Antibody variants against a YCII-related domain-containing protein

The target was a YCII-related domain-containing protein from Actinomycetes: MNHYLLIYGRREGRLLAQEEFRDGRAALRGRFAAEARYADDPDVEVVVLGSRSLEGLKKTHARYFASVQDIAASALR

The starting antibody Fv, with heavy (HC) and light (LC) chains each numbered sequentially: VH: QVQLQQSGPRLVRPSQTLSLTCAISGDSVTSPTETWNWIRQSPSRGLEWLGYTYYSGRWKNDYAVSVKSRITVNPDTSRNQFTLQLNSVTPEDTALYYCARPESSVYFGYWGQGTLVTVSS VL: QSALTQPASVSGSPGQSITISCTGTSSDTRRWKLVSWYQQHPDKAPKVLLYYADVRASGVSSRFSGSKSGNTASLTISGLQAEDQADYHCSSFLGRNRFVFGGGTKLTVL

Folding the sequences together gives this model.
């Protein structure tokens, strides 16, 4: 079981950062750091999710993993 | 590969403004996820974070309290670089200056080569 | 607001273990979860070893480990080697992209 820290930018429509942890305690420290970093930014979403693999996580939480075309289309608006 | 290349004068007289430039390759100064930082190092104080510029909808800055009244960090989007200006320098500002970018929210993974700036008459 | 205190120097012999401390004045224990450690060889920029107190950065040997207790974070180097002779810095993330560093520790390998 791995833990994934995802930092999602609603304004950007994409992940700003992602980090994998084997240790859930380290993942919670990462969540605390990210929440502290983006404390004044309501457009940033911080989550920690458990999954056996990144591929499995992409299937269950697809909205965080927008394609390159989706990102490019959003940037052109 | 993200790389940071520094330039600027190595000798500055007291009361003048210290100015340094950091050129960015492999990334953009407008990247919405990245702060562009200056850090200095001296034997007496060790490493000292000074401040950053950062684009997220607008340009944002924050500076260490110790230098806040004298420091400015500015982007230059046309040249993909950012600058440090430190006003009214004294010999206590003599240090090795680095530009840096985070690799994670909590550490700097990308550093310039360093510029030793001496403040002396 | 808080300075981070490190010993000015430590020494050890090849094969030994040594520990470098990083102590703050703040009683906010959450801050010690966000300590990072850097190694710096002469004429080189710092290189991260550990972050989140005890998570090794990519490519860093398992000889480097971290811990925390109360307002102190610790870096331990096991199986000391000549190449470990360097300066070591701790840093704490203060939130909102603000940072503070310790004064640095010179490690001498005898």

Every verdict on binding here came from scoring the interfaces of predicted structures, so both structures and outcomes were computed, not measured.

1. With aspartate in place of LC Arg96, the variant ranked lower than the start, which stayed the working design. The mutation reversed a charge in CDR-L3, but neither antibody could be placed reliably on the target, so no contacts explained the drop.

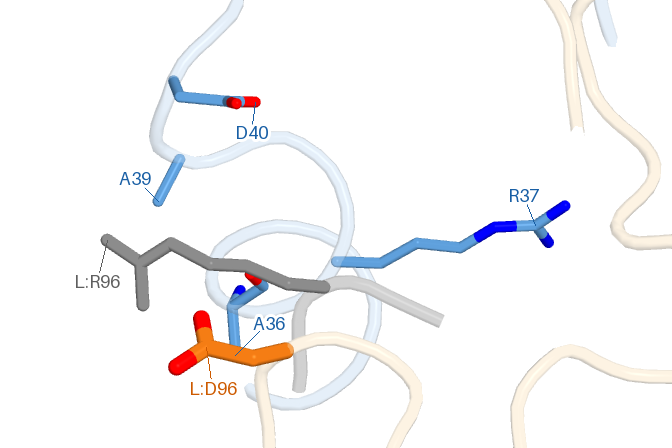
Aspartate (orange) in place of LC Arg96 (gray), with target Ala36, Arg37 and Asp40 (blue). Each close-up shows one of several predicted models, with close polar atoms joined by dashes; only those that persist from model to model count as bonds in the text.

2. Valine in place of HC Pro32 and isoleucine in place of HC Ser105 together ranked far higher and became the working design. A well-defined complex appeared. In CDR-H1, Val32 rested against target Glu12 and Leu16. In CDR-H3, Ile105 covered the target's helical Ala33, Ala34 and Arg37, while its backbone hydrogen-bonded to target Glu19. Better nonpolar packing probably helped, though neither mutation was tested alone.

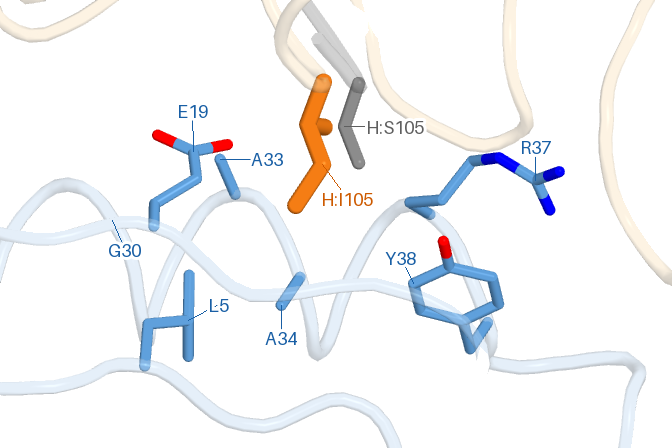
Isoleucine in place of HC Ser105, with target Glu19, Ala33, Ala34 and Arg37.

3. Tyrosine in place of LC Phe93 ranked far lower. Either ring lay against target Ala33 and Arg37, but HC Tyr54 lost target Asp41, and HC Lys60 lost its hydrogen bond to target Asp40. Accommodating the added hydroxyl may have shifted the antibody.

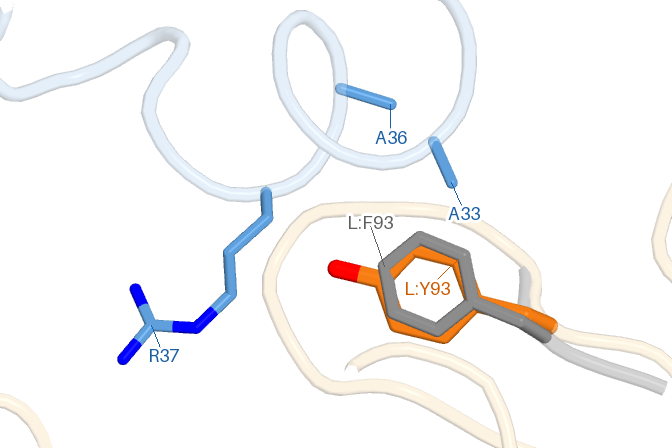
Tyrosine in place of LC Phe93, with target Ala33, Ala36 and Arg37.

4. Proline in place of HC Ile105 sent the ranking far lower, leaving no dependable binding geometry. Proline lacks the amide hydrogen that a backbone bond to target Glu19 would need, and it may also have bent the loop.

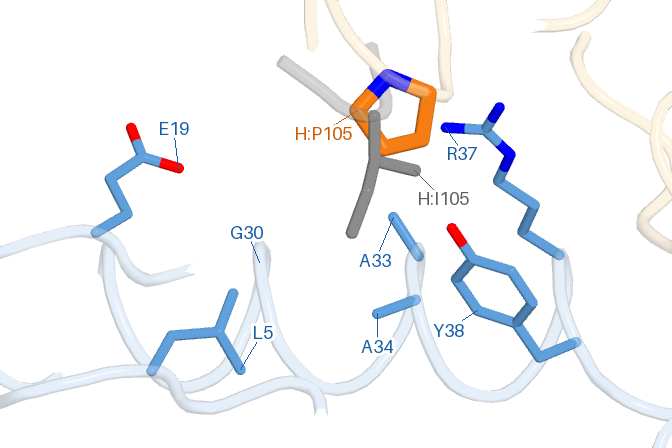
Proline in place of HC Ile105, with target Glu19, Ala33, Ala34 and Arg37.

5. This trial put histidine in place of HC Lys60 and lysine in place of HC Ile105, and ranked far lower. Lys60, in CDR-H2, had formed a salt bridge with target Asp41 and a hydrogen bond to the backbone of target Asp40. The variant had no convincing placement, perhaps from losing those links, or from bringing a positive charge against the target's alanines and Arg37.

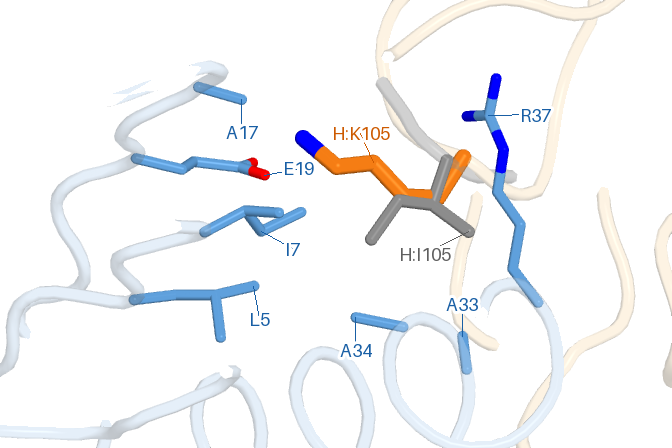
Lysine in place of HC Ile105, with target Glu19, Ala33, Ala34 and Arg37.

6. Asparagine in place of HC Thr33, with tyrosine in place of LC Leu34, ranked lower. Asparagine preserved threonine's backbone bond to target Arg37 and its packing against Tyr38. The new tyrosine, in CDR-L1, kept target Phe32 and Ala33 but lost Arg29. HC Tyr54 and Ser56 also let go of target Asp41, and new hydrogen bonds elsewhere apparently did not compensate.

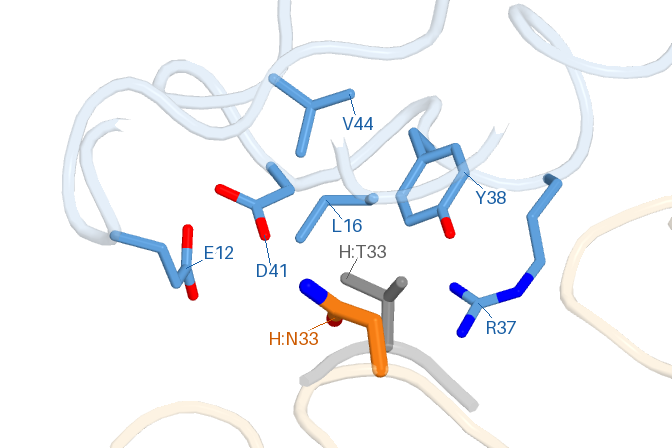
Asparagine in place of HC Thr33, with target Arg37, Tyr38 and Asp41.

7. The design ranked lower with tyrosine in place of HC Lys60. Where lysine had held target Asp40 and Asp41, tyrosine made no lasting contact, and HC Tyr54 lost Asp41 too. This acidic target loop seemed to prefer a flexible, positively charged partner.

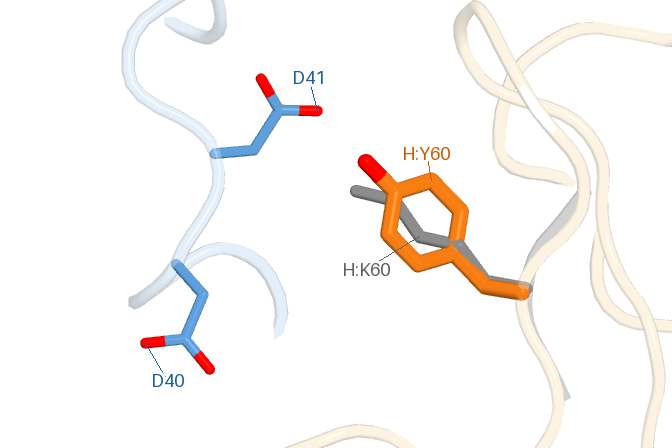
Tyrosine in place of HC Lys60, with target Asp40 and Asp41.

8. Phenylalanine in place of LC Leu34 ranked lower. Like tyrosine earlier, it reached target Phe32 and Ala33 but not Arg29, and HC hydrogen bonds to target Glu19 and Asp40 disappeared. A flat ring probably fitted this helix less well than branched leucine.

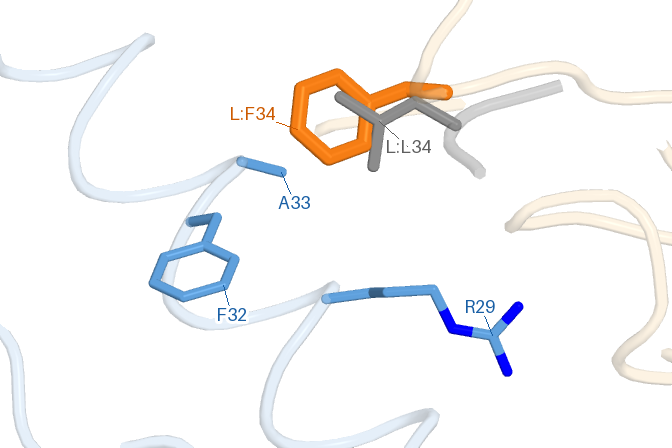
Phenylalanine in place of LC Leu34, with target Arg29, Phe32 and Ala33.

9. Combining glutamine in place of HC Thr35 with serine in place of LC Tyr52 gave a far lower rank and no trustworthy complex. HC Thr35 had only grazed target Arg37. Tyr52, in CDR-L2, had packed against target Phe21, Arg29 and Gly30 and hydrogen-bonded to Glu19 and Arg29. Losing the tyrosine was the likelier cause, though the pairing left that unproven.

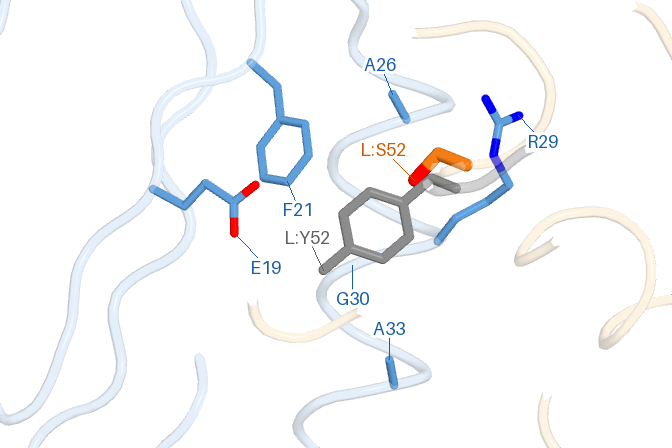
Serine in place of LC Tyr52, with target Glu19, Phe21, Arg29 and Gly30.

10. A variant carrying glutamate in place of LC Tyr52 and glutamine in place of LC Asn97 ranked far lower, and its position on the target was uncertain. Glutamate removed the ring and may have repelled target Glu19. LC Asn97 had hydrogen-bonded to target Arg37, and the effect of replacing it could not be separated.

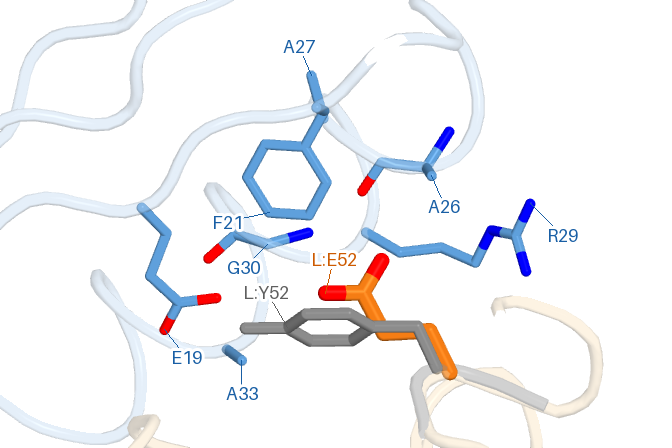
Glutamate in place of LC Tyr52, overlaid on the working design's pose, with target Glu19, Phe21 and Arg29.

11. Glutamine in place of HC Tyr54 ranked lower. The tyrosine had leaned on target Asp41 and hydrogen-bonded to it, whereas glutamine merely brushed target Arg37. HC Ser56 and Lys60 also lost their bonds to the acidic loop, suggesting that the ring helped seat CDR-H2.

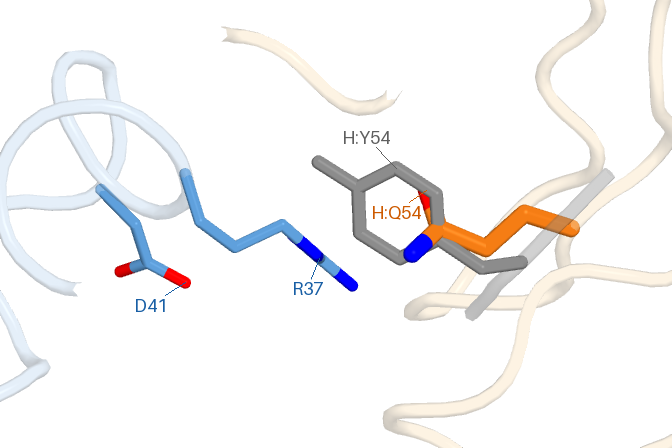
Glutamine in place of HC Tyr54, with target Arg37 and Asp41.

12. Glycine in place of LC Asn97 ranked far higher and joined the working design. It gave up asparagine's hydrogen bond and packing with target Arg37, keeping only a faint touch, so the contacts did not explain the gain. Glycine may have relieved crowding or backbone strain in CDR-L3.

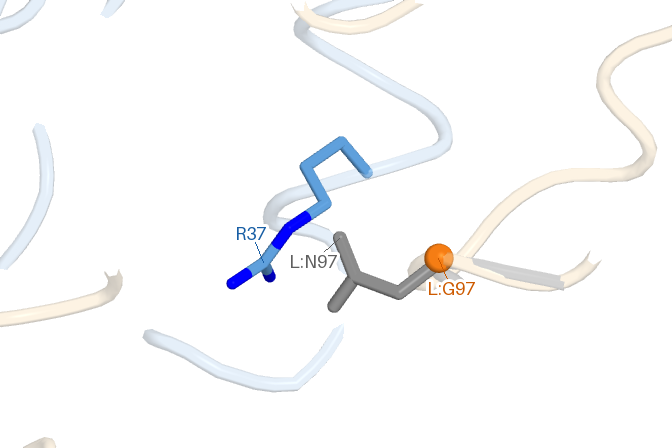
Glycine in place of LC Asn97, with target Arg37.

13. With histidine in place of HC Tyr54 and leucine in place of LC Gly95, the antibody ranked far lower. Histidine hydrogen-bonded to target Arg37 but abandoned Asp41, while leucine pressed against target Ala36, which glycine had scarcely reached. HC Thr33 lost target Arg37 and Tyr38, so either mutation may have displaced CDR-H1.

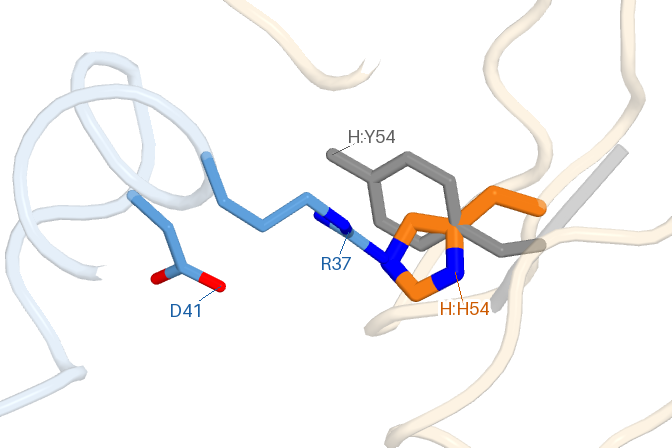
Histidine in place of HC Tyr54, with target Arg37 and Asp41.

14. Histidine in place of HC Ser56, alongside glutamine in place of LC Gly97, ranked lower. Histidine retained serine's hydrogen bond to target Asp41 and added one to Glu12, and glutamine restored packing against target Arg37. These extra contacts did not account for the decline, which might have reflected the loss of glycine's flexibility.

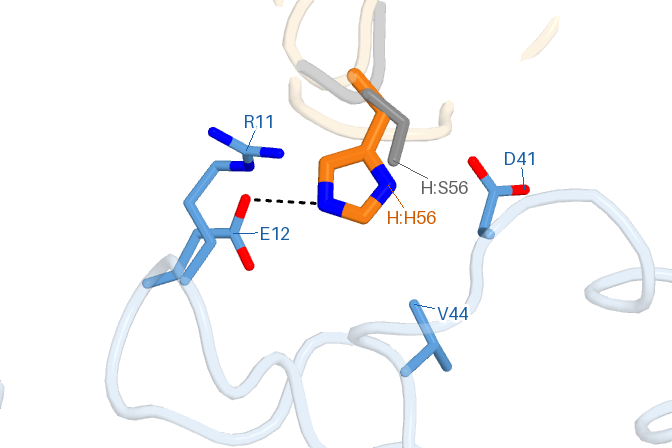
Histidine in place of HC Ser56, with target Glu12 and Asp41.

15. Threonine in place of LC Gly95 left the rank about level, and the working design kept glycine. Both residues only skimmed target Ala36, suggesting room for a modest side chain but little to gain from one.

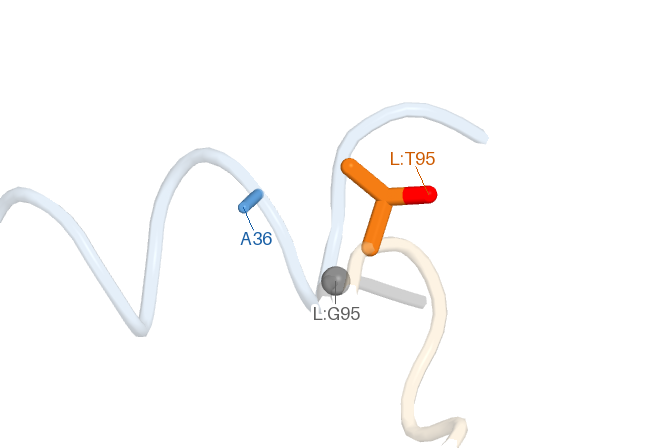
Threonine in place of LC Gly95, with target Ala36.

16. The pairing of asparagine in place of HC Tyr54 and leucine in place of HC Ile105 ranked lower. Leucine covered the same target residues as isoleucine. Asparagine, however, lost target Asp41, and HC Lys60 came away from the acidic loop. The resemblance to trial 11 pointed to the missing tyrosine, without clearing leucine.

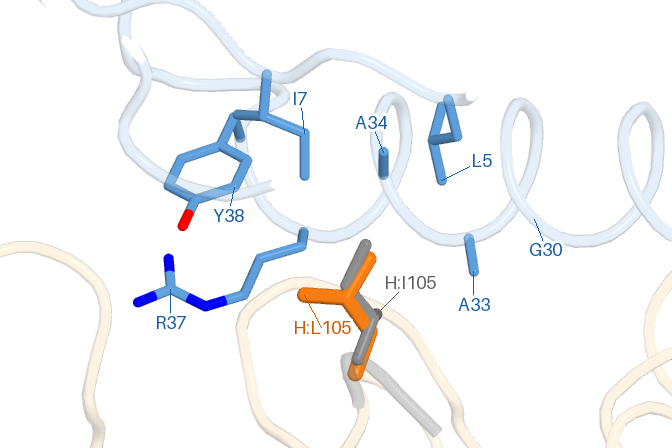
Leucine in place of HC Ile105, with target Ala33, Ala34 and Arg37.

17. Tyrosine in place of LC Leu34 and asparagine in place of LC Tyr52 ranked far lower, with no reliable arrangement of the complex. Both original residues had lain against target Arg29, so enlarging one while shrinking the other plausibly spoiled the fit along that helix.

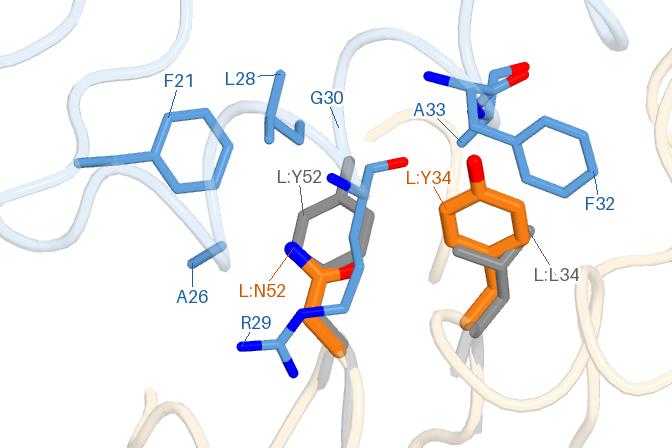
Tyrosine in place of LC Leu34 and asparagine in place of LC Tyr52, overlaid on the working design's pose, with target Phe21, Arg29 and Phe32.

18. Aspartate in place of LC Lys33 ranked higher and was kept. Both residues, in CDR-L1, packed against target Arg29, and LC Tyr52 now gained packing with target Glu19. A negative charge probably suited the arginine better than a positive one, although the aspartate formed no salt bridge.

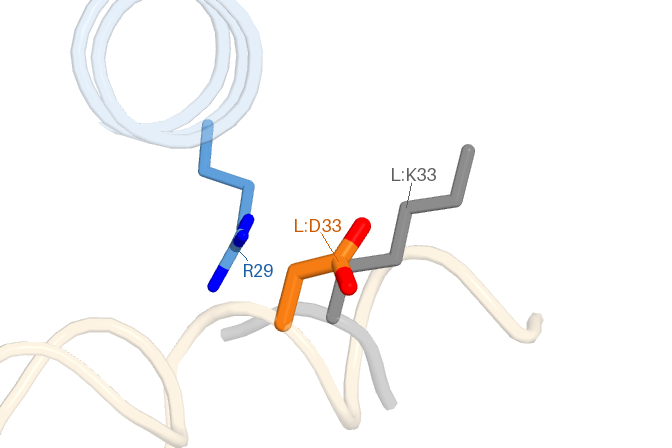
Aspartate in place of LC Lys33, with target Arg29.

The best design overall carried HC Val32, HC Ile105, LC Asp33 and LC Gly97. It ranked far higher than the start and had a confidently predicted interface.

Its sequence was: VH: QVQLQQSGPRLVRPSQTLSLTCAISGDSVTSVTETWNWIRQSPSRGLEWLGYTYYSGRWKNDYAVSVKSRITVNPDTSRNQFTLQLNSVTPEDTALYYCARPESIVYFGYWGQGTLVTVSS VL: QSALTQPASVSGSPGQSITISCTGTSSDTRRWDLVSWYQQHPDKAPKVLLYYADVRASGVSSRFSGSKSGNTASLTISGLQAEDQADYHCSSFLGRGRFVFGGGTKLTVL

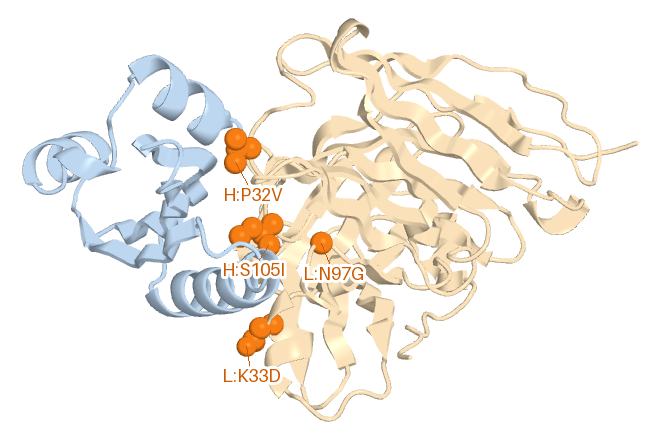
The whole final complex, with the target pale blue, the antibody pale orange and side chains differing from the start as orange spheres.

Along the target's helix from Arg29 to Arg37, the predictions favored close-fitting nonpolar side chains: aliphatic HC Ile105 and LC Leu34, and the plain ring of LC Phe93. LC Tyr52 supplied both a ring for target Phe21 and a hydrogen bond for Glu19, while HC Val32 covered target Leu16.

Around that core, they favored complementary charges and hydrogen bonds. Acidic LC Asp33 and Asp54 faced target Arg29. The target's Asp40 and Asp41 were met by basic HC Lys60 and LC Arg96, together with hydroxyl-bearing HC Tyr54 and Ser56. The final model's salt bridge between LC Arg96 and target Asp40 suggested why aspartate had fared poorly in trial 1. At LC 97, glycine was preferred despite touching the target less.

The predictions argued against proline at HC 105, aromatic rings at LC 34, a hydroxyl on LC Phe93, and giving up HC Tyr54, HC Lys60 or LC Arg96. Lysine at HC 105 and replacements for LC Tyr52 also looked costly, though those were seen only alongside other mutations.